The target is an N-acetyltransferase from Bacillota, possibly a single domain of it.

Target sequence: MKDSIIIRTEKEKEYREVENLVRESFWNVYRPGCLEHYVLHQLRKDAAFVPELDFVMEMGEQIIGQNMFMKAEIQADDGRKIPIMTMGPICIAPNLKRKGYGKILLDYSLEQAKELGCGAICMEGNIDFYGKSGYKRDWT

Starting nanobody, numbered sequentially along the chain: EVQLVESGGGLVQTGDSLRLSCAASGSSENVYSMAWFRQAPGKQRELVARVSRDGNTTYADFAKVRFTISRDTAKQTVYLQMSSLRPEDTAVYYCAVLGILDDYWGQGTQVTVSS

Co-folded model of the target and the binder:
């Protein structure tokens, strides 16, 4: 029986559950333990955090994925500051990786960011975590 | 361009309540979240509470029980109801309108809570 897939914005009451998902998804992947859930916890308190682009993916009644965006800037050669966004951390529950859910969440997230007026998105992770191509394949 | 007008700060005693308000004026197609931040002397500016365009709220741990953020979308006004105030709540409170392209900040309003 097919479970419904819904992507929507994260609610505050779900913050702990989502942090646990992130911790499980990255436990011992890049280092002993995990820092990604702590980073997420801190980023939600930052003025650059965009709650309208803070997504959870549900399958049935279970949260199975997460993605989020932060506002940032780059400096153009002429000194102008150009607004961009960074994306991540992005994750799918470990037992559901490599089944296409990551790509669904990524494609949805990028479309929503573009619709809200984002002109450029930088995909960078903690210590190159979210920008590596092998990592992006886990999202599909 | 968005202008922010804060009101409601002042000197109060421990246990008192205050209601801060912040009215946004001007035009911005990018307004998505309204928030209150605070900065005490010698400390970094920190989130107090945020309300998204959808009405979802986020509170700092110190604020979850004692403070309530609310938004009147028609008036582009955000309120912070502060109850059971303590001396450690003494700070300049800043209203913010957080958009995708631009952030707008008020000048801040002083809240001082005496013992």
């Amino acid at each position: 029986m097919k479970d419904s897939i819904i992507i929507r914005t994260e609610k505050e009451k779900e913050y702990r559950e989502v942090e646990n998902l992130v911790r499980e998804s990255f436990w011992n992947v890049y280092r002993p333990g995990c820092l990604e859930h702590y980073v997420l916890h801190q980023l939600r308190k930052d003025a650059a955090f965009v709650p309208e682009l803070d997504f959870v993916m549900e399958m049935g009644e279970q949260i199975i994925g997460q993605n989020m965006f932060m506002k940032a800037e780059i400096q153009a050669d002429d000194g102008r500051k150009i607004p961009i966004m960074t994306m991540g951390p992005i994750c799918i529950a470990p037992n559901l990786k490599r089944k296409g859910y990551g790509k669904i969440l990524l494609d949805y997230s990028l479309e929503q960011a573009k619709e809200l007026g984002c002109g450029a998105i930088c995909m960078e992770g903690n210590i190159d975590f979210y920008g590596k191509s092998g990592y992006k394949r886990d999202w599909t | 361009e968005v202008q922010l007008v804060e009101s409601g700060g002042g000197l109060v005693q421990t246990g008192d309540s205050l209601r801060l308000s912040c009215a946004a004026s001007g035009s911005s197609e990018n307004v998505y979240s309204m928030a209150w931040f605070r900065q005490a002397p010698g400390k970094q500016r920190e989130l107090v509470a945020r309300v998204s365009r959808d009405g979802n709220t986020t509170y700092a741990d110190f604020a979850k029980v004692r403070f309530t953020i609310s938004r009147d979308t028609a008036k582009q006004t955000v309120y912070l109801q502060m109850s059971s105030l303590r001396p450690e709540d003494t700070a300049v409170y800043y209203c913010a309108v957080l958009g995708i392209l631009d952030d707008y900040w008020g000048q801040g309003t002083q809240v001082t809570v005496s013992s």

All structures and binding outcomes described here were computed, not measured.

## Round 1: T58R

The nanobody's T58, in CDR2, hydrogen-bonded to and packed against the target's helical Y15. With T58R, predicted affinity was much lower, and no reliable pose emerged. Arginine may have been too long for a site that suited threonine's compact hydroxyl and methyl groups.

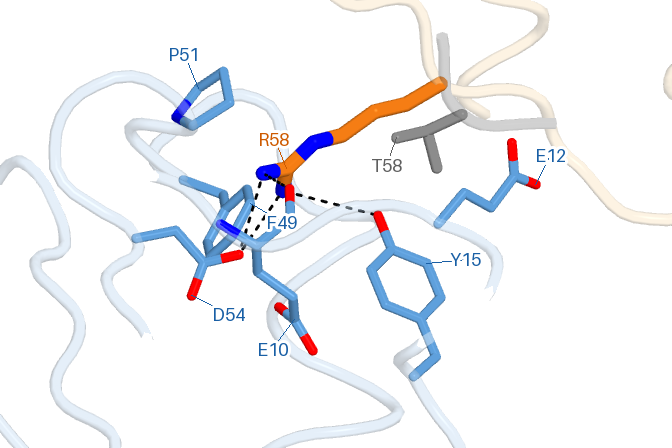
T58R near target E10, E12, Y15, F49, P51 and D54, with the old side chain gray, the new one orange and target residues blue. Here and below, any dashes link polar atoms that lie close in one sampled model; the description keeps to bonds found in a majority of the models.

## Round 2: D54N

D54N removed the charge from a CDR2 residue that only grazed the target's T9. Predicted affinity fell sharply, and the complex could not be modelled with confidence. So faint a contact did not explain the loss.

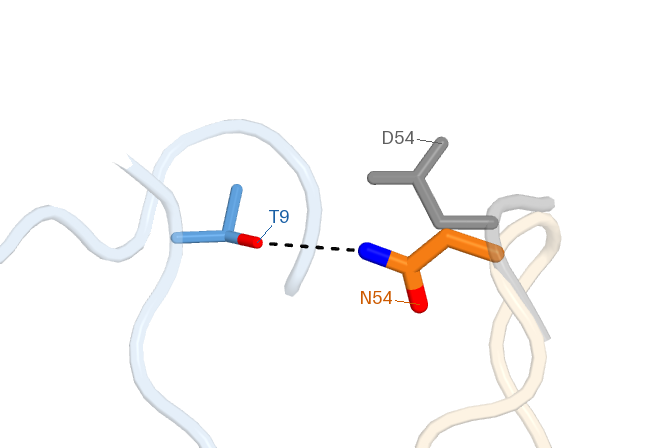
D54N near target T9.

## Round 3: S33R/S52Y/G99L

S33R/S52Y/G99L enlarged a small residue in each CDR. S33 had hydrogen-bonded to target E52, S52 had packed against target P51, and G99's backbone had hydrogen-bonded to target K71. The variant had far lower predicted affinity and no dependable pose. Crowding was plausible, but no single mutation could be blamed.

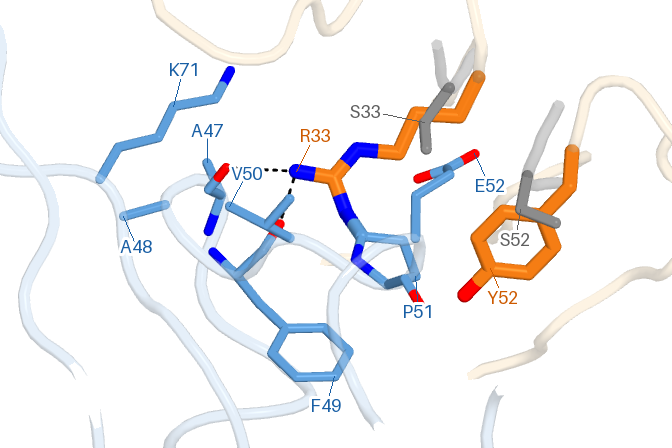
S33R and S52Y near target A47, A48, F49, V50, P51, E52 and K71.

## Round 4: S33A

S33A deleted the CDR1 hydroxyl that bonded to the target's E52. Predicted affinity dropped steeply, leaving the binding mode uncertain. Alanine adds no bulk, so this parent sequence probably relied on the hydrogen bond.

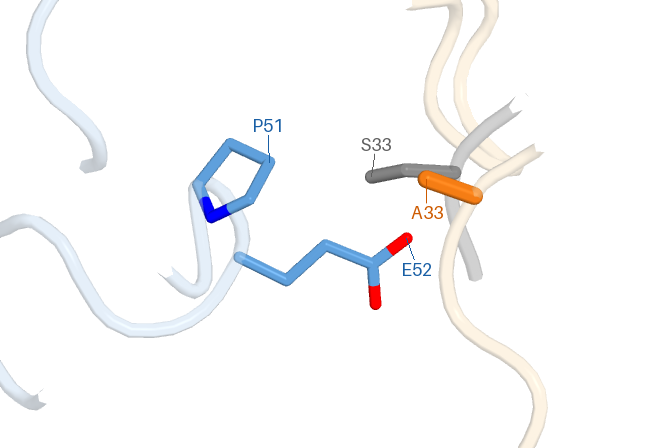
S33A near target P51 and E52.

## Round 5: S52K

S52K put a long, charged side chain where serine had rested on the target's loop residue P51. The result was much lower predicted affinity, without a trustworthy pose. Space beside the proline may have been too tight, even with acidic target residues nearby.

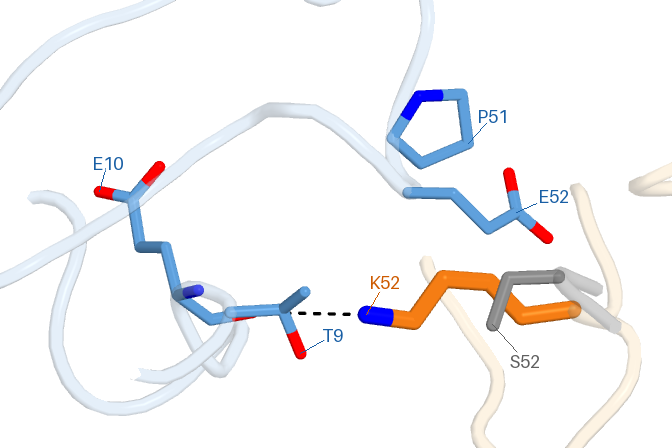
S52K near target T9, E10, P51 and E52.

## Round 6: V31K

V31K changed a CDR1 residue that had no consistent target contact. Predicted affinity was higher, and the variant became the parent sequence.

K31 packed against target L116, probably through lysine's long hydrocarbon stem. New hydrogen bonds joined the nanobody's S33 backbone to target E52, R50 to the target's D46 backbone, and D54 to target T9. Meanwhile, T58 lost target Y15 and Y59 lost target E12, so the gain may have reflected a wider adjustment of the interface.

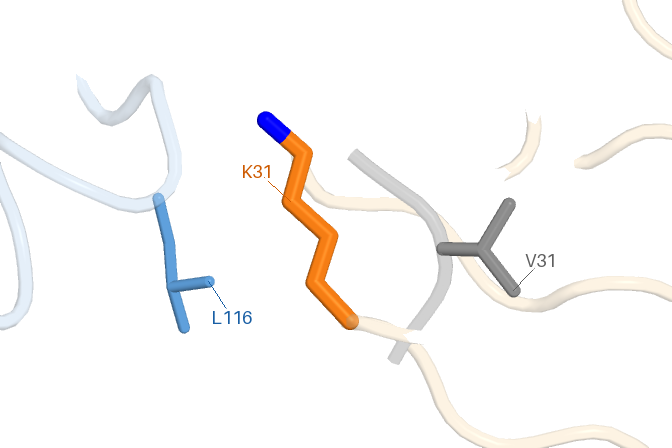
V31K near target L116, with the old binder overlaid on the new pose.

## Round 7: R50Y

In CDR2, R50 hydrogen-bonded to the target backbone at R44, D46 and F49, and packed against target F49 and P51. R50Y left predicted affinity far lower and gave no convincing pose. Arginine's guanidinium group can donate to several backbone carbonyls at once, which tyrosine's lone hydroxyl was unlikely to match.

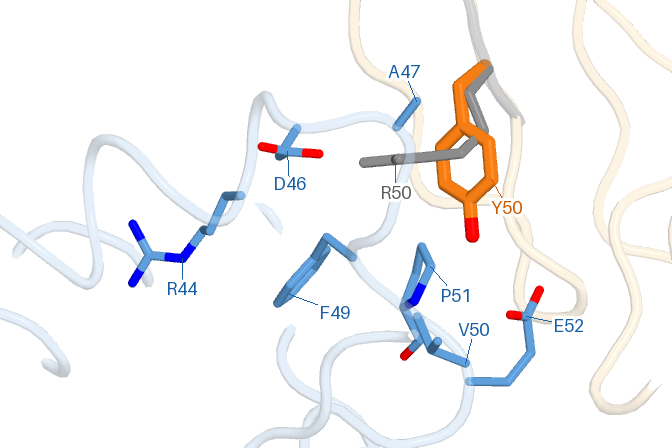
R50Y overlaid on the earlier design's pose, near target R44, D46, A47, F49, V50, P51 and E52.

## Round 8: S52T/T58N/G99S

Before S52T/T58N/G99S, S52 lay against target P51, T58 brushed target R44 and K45, and G99's backbone bonded to target K71. Predicted affinity was much lower, with no well-defined complex. A branch at position 52 or lost glycine flexibility at 99 could have mattered, but the three effects were inseparable.

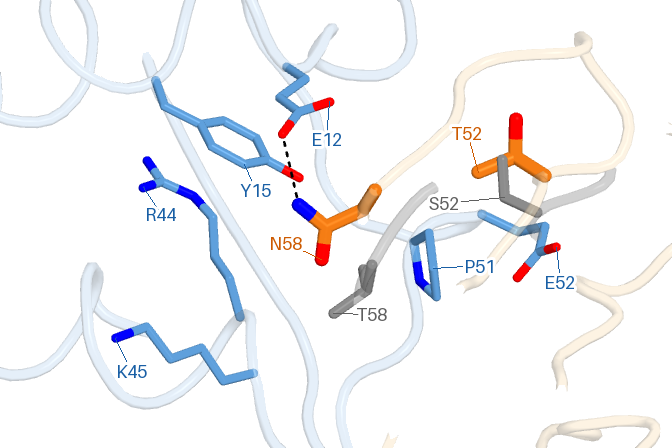
T58N and S52T near target E12, Y15, R44, K45, P51 and E52.

## Round 9: Y32W

Y32W replaced a CDR1 tyrosine that hydrogen-bonded to the backbone of target L116. Predicted affinity was lower, so the parent sequence stayed.

W32 packed against L116 without that bond. The nanobody's I100 lost target C118, although L47 regained target K45 and T58 bonded to target Y15 again. The larger ring may have disturbed the neighboring CDR3 packing.

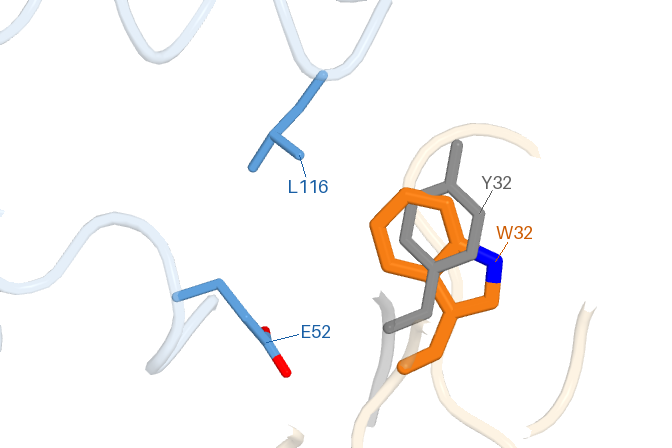
Y32W near target E52 and L116.

## Round 10: I100V

I100V trimmed one carbon from a CDR3 residue that packed against target M85, L116 and C118. Predicted affinity was essentially unchanged, and the parent sequence kept isoleucine. V100 reached the same three residues, suggesting that either branched hydrophobic side chain suited this patch.

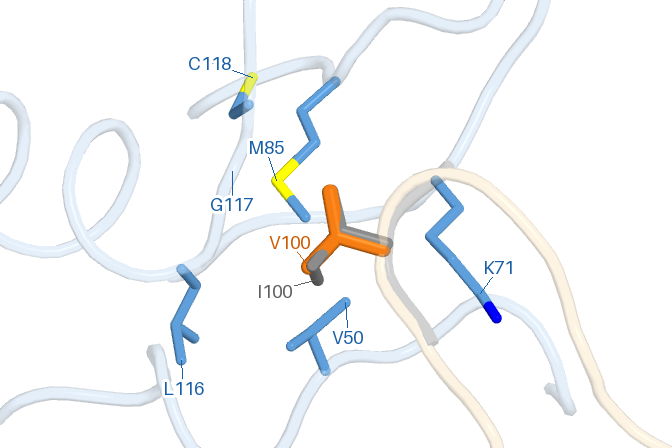
I100V near target V50, K71, M85, L116, G117 and C118.

## Round 11: S28L/Y32N/L101F

S28L/Y32N/L101F altered CDR1 and CDR3. S28 had no lasting target contact, Y32 bonded to the target's L116 backbone, and L101 packed against target P83. Together they gave higher predicted affinity, and all three were carried forward.

L28 still made no regular contact, N32 only skimmed target E52, and F101 lay against target G117. The nanobody's K31 now packed against target E52, L47 met target K45, and T58 bonded to target Y15. S33 lost both bonds to target E52, and R50 lost its bond to target D46. Glycine leaves the backbone exposed to a flat ring, so F101 was a plausible contributor, though this round could not assign credit.

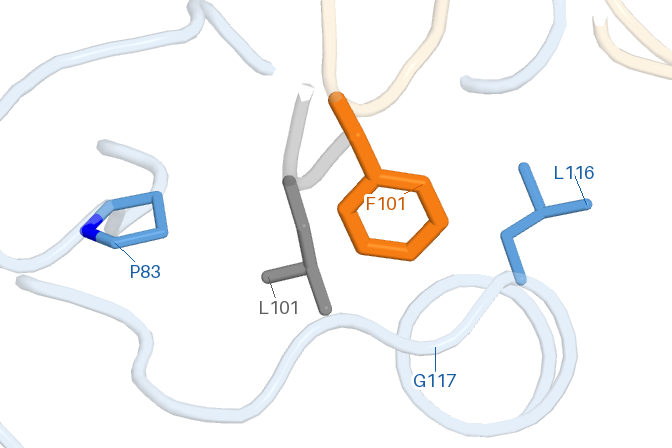
L101F near target P83, L116 and G117.

## Round 12: T58K

T58K was tried with T58 once more bonding to and packing against target Y15. Predicted affinity plunged, and no credible pose was found. Like arginine, lysine may have been too long, and its charge may have been unwelcome near the target's R44 and K45.

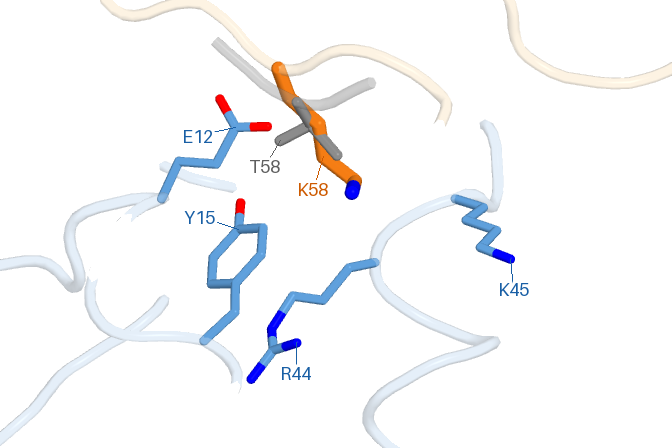
T58K near target E12, Y15, R44 and K45.

## Round 13: L98T

L98T placed a shorter, polar residue where CDR3 packed against the target's A47. This variant's predicted affinity was far lower.

T98 made only glancing contact with target A47 and K71. The nanobody also lost contacts from K31 to target E52, R50 to target F49, and T57 to target E12, while S33, R50 and S52 gained others. Leucine's hydrophobic reach probably helped to seat the interface.

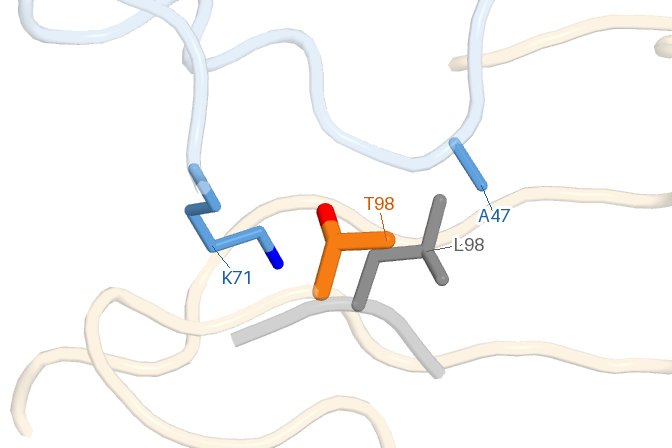
L98T near target A47 and K71.

## Round 14: F101L

F101L restored the original leucine in place of the ring lying on target G117. The reversion made predicted affinity much lower.

L101 scarcely reached G117, and K31 lost target E52, although I100 gained packing against target L116. This single mutation showed that phenylalanine mattered in this parent sequence, probably because its broad face covered the glycine better.

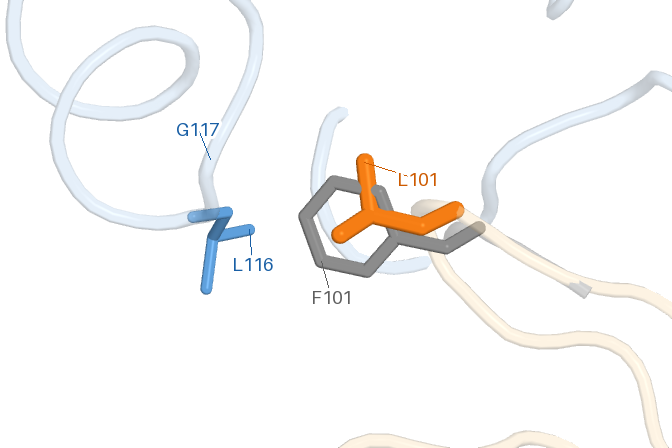
F101L near target L116 and G117.

## Round 15: R50V/T58L/F101S

R50V/T58L/F101S changed three contact residues. R50 had bonded to the target's R44 backbone and packed against its F49, T58 had engaged target Y15, and F101 had covered target G117. Predicted affinity was far lower, and the nanobody adopted a different pose.

V50 grazed target P32, L58 packed against target R31, and S101 formed backbone hydrogen bonds with target R16 and R23. Losing three anchors together probably undid the original binding mode.

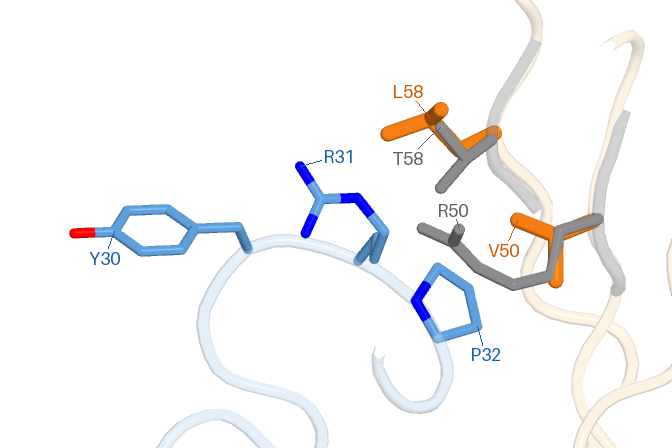
R50V and T58L near target Y30, R31 and P32, with the old binder overlaid on the new pose.

## Round 16: Y59H

Y59H changed a CDR2 residue whose backbone hydrogen-bonded to the target's helical E12. Predicted affinity came out higher, making this the parent sequence.

H59 kept the backbone bond and added a side-chain bond to E12. Its ring nitrogen was probably better placed to donate to the carboxylate than tyrosine's more distant hydroxyl.

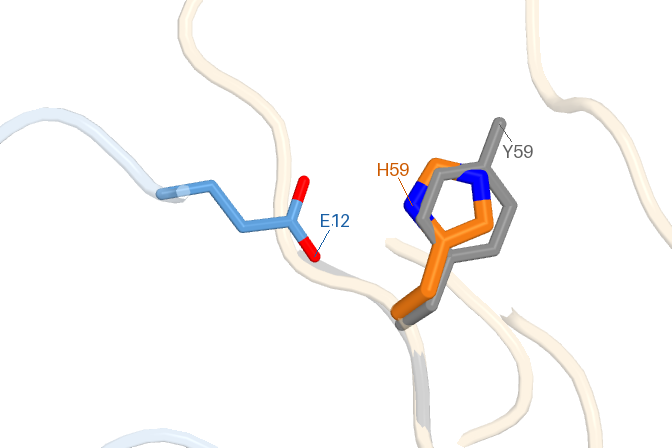
Y59H near target E12.

## Round 17: S33V/T57Q/H59Y

Before S33V/T57Q/H59Y, S33 lightly touched target P51, T57 hydrogen-bonded to target E12, and H59 bonded to E12 through both backbone and side chain. The combination had much lower predicted affinity.

V33 packed against P51, but Q57 hardly reached E12 and Y59 kept only the backbone bond. The framework's D61 also lost its hydrogen bond to target H41. A weaker hold on E12 was a likely cause, consistent with round 16, though each mutation's share was unknown.

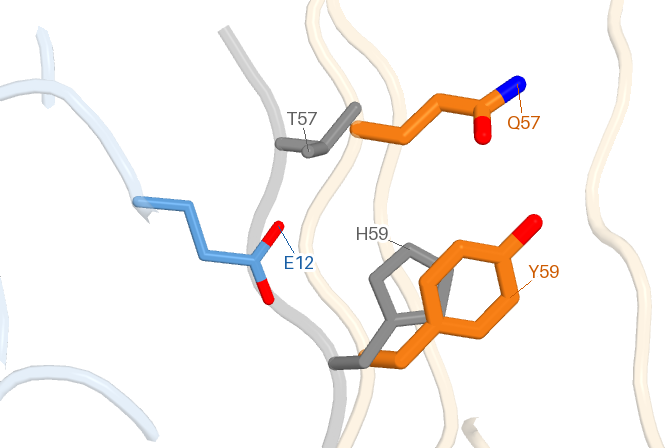
H59Y and T57Q near target E12.

## What the predictions favor

The best design came from round 16 and carried S28L/V31K/Y32N/Y59H/L101F. Its interface was modelled confidently, and its predicted affinity was much higher than the starting nanobody's.

Final sequence: EVQLVESGGGLVQTGDSLRLSCAASGSLENKNSMAWFRQAPGKQRELVARVSRDGNTTHADFAKVRFTISRDTAKQTVYLQMSSLRPEDTAVYYCAVLGIFDDYWGQGTQVTVSS

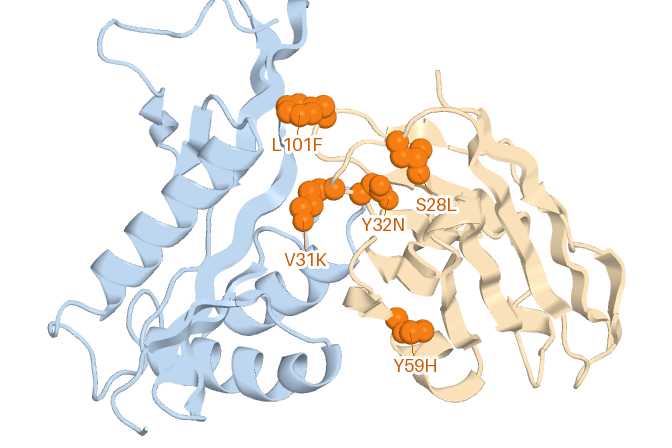
The final complex, with the target pale blue, the nanobody pale orange and side chains that differ from the start as orange spheres.

In CDR2, the predictions favored hydrogen-bond donors: R50 for the target's R44 backbone, compact T58 for its Y15, and T57 and H59 for its E12. In CDR3, they favored hydrophobic packing: L98 on target A47, isoleucine or valine at 100 near target L116, and aromatic F101 on target G117. Lysine was preferred to valine at CDR1 position 31, where it finally lay against target E52.

Other contacts supported the modelled interface without being tested individually. The nanobody's G99 backbone and negatively charged D103 held target K71, framework F37 and W105 packed against target A47, and L47 met target K45. N56 bonded to the target's E10 backbone, and D61 to its H41.

The predictions argued against long, positively charged residues at nanobody positions 52 and 58, replacing R50, or shrinking L98 or F101. S33A and D54N were also costly in the starting design, and D54N showed that even a residue with little visible contact can matter to predicted affinity.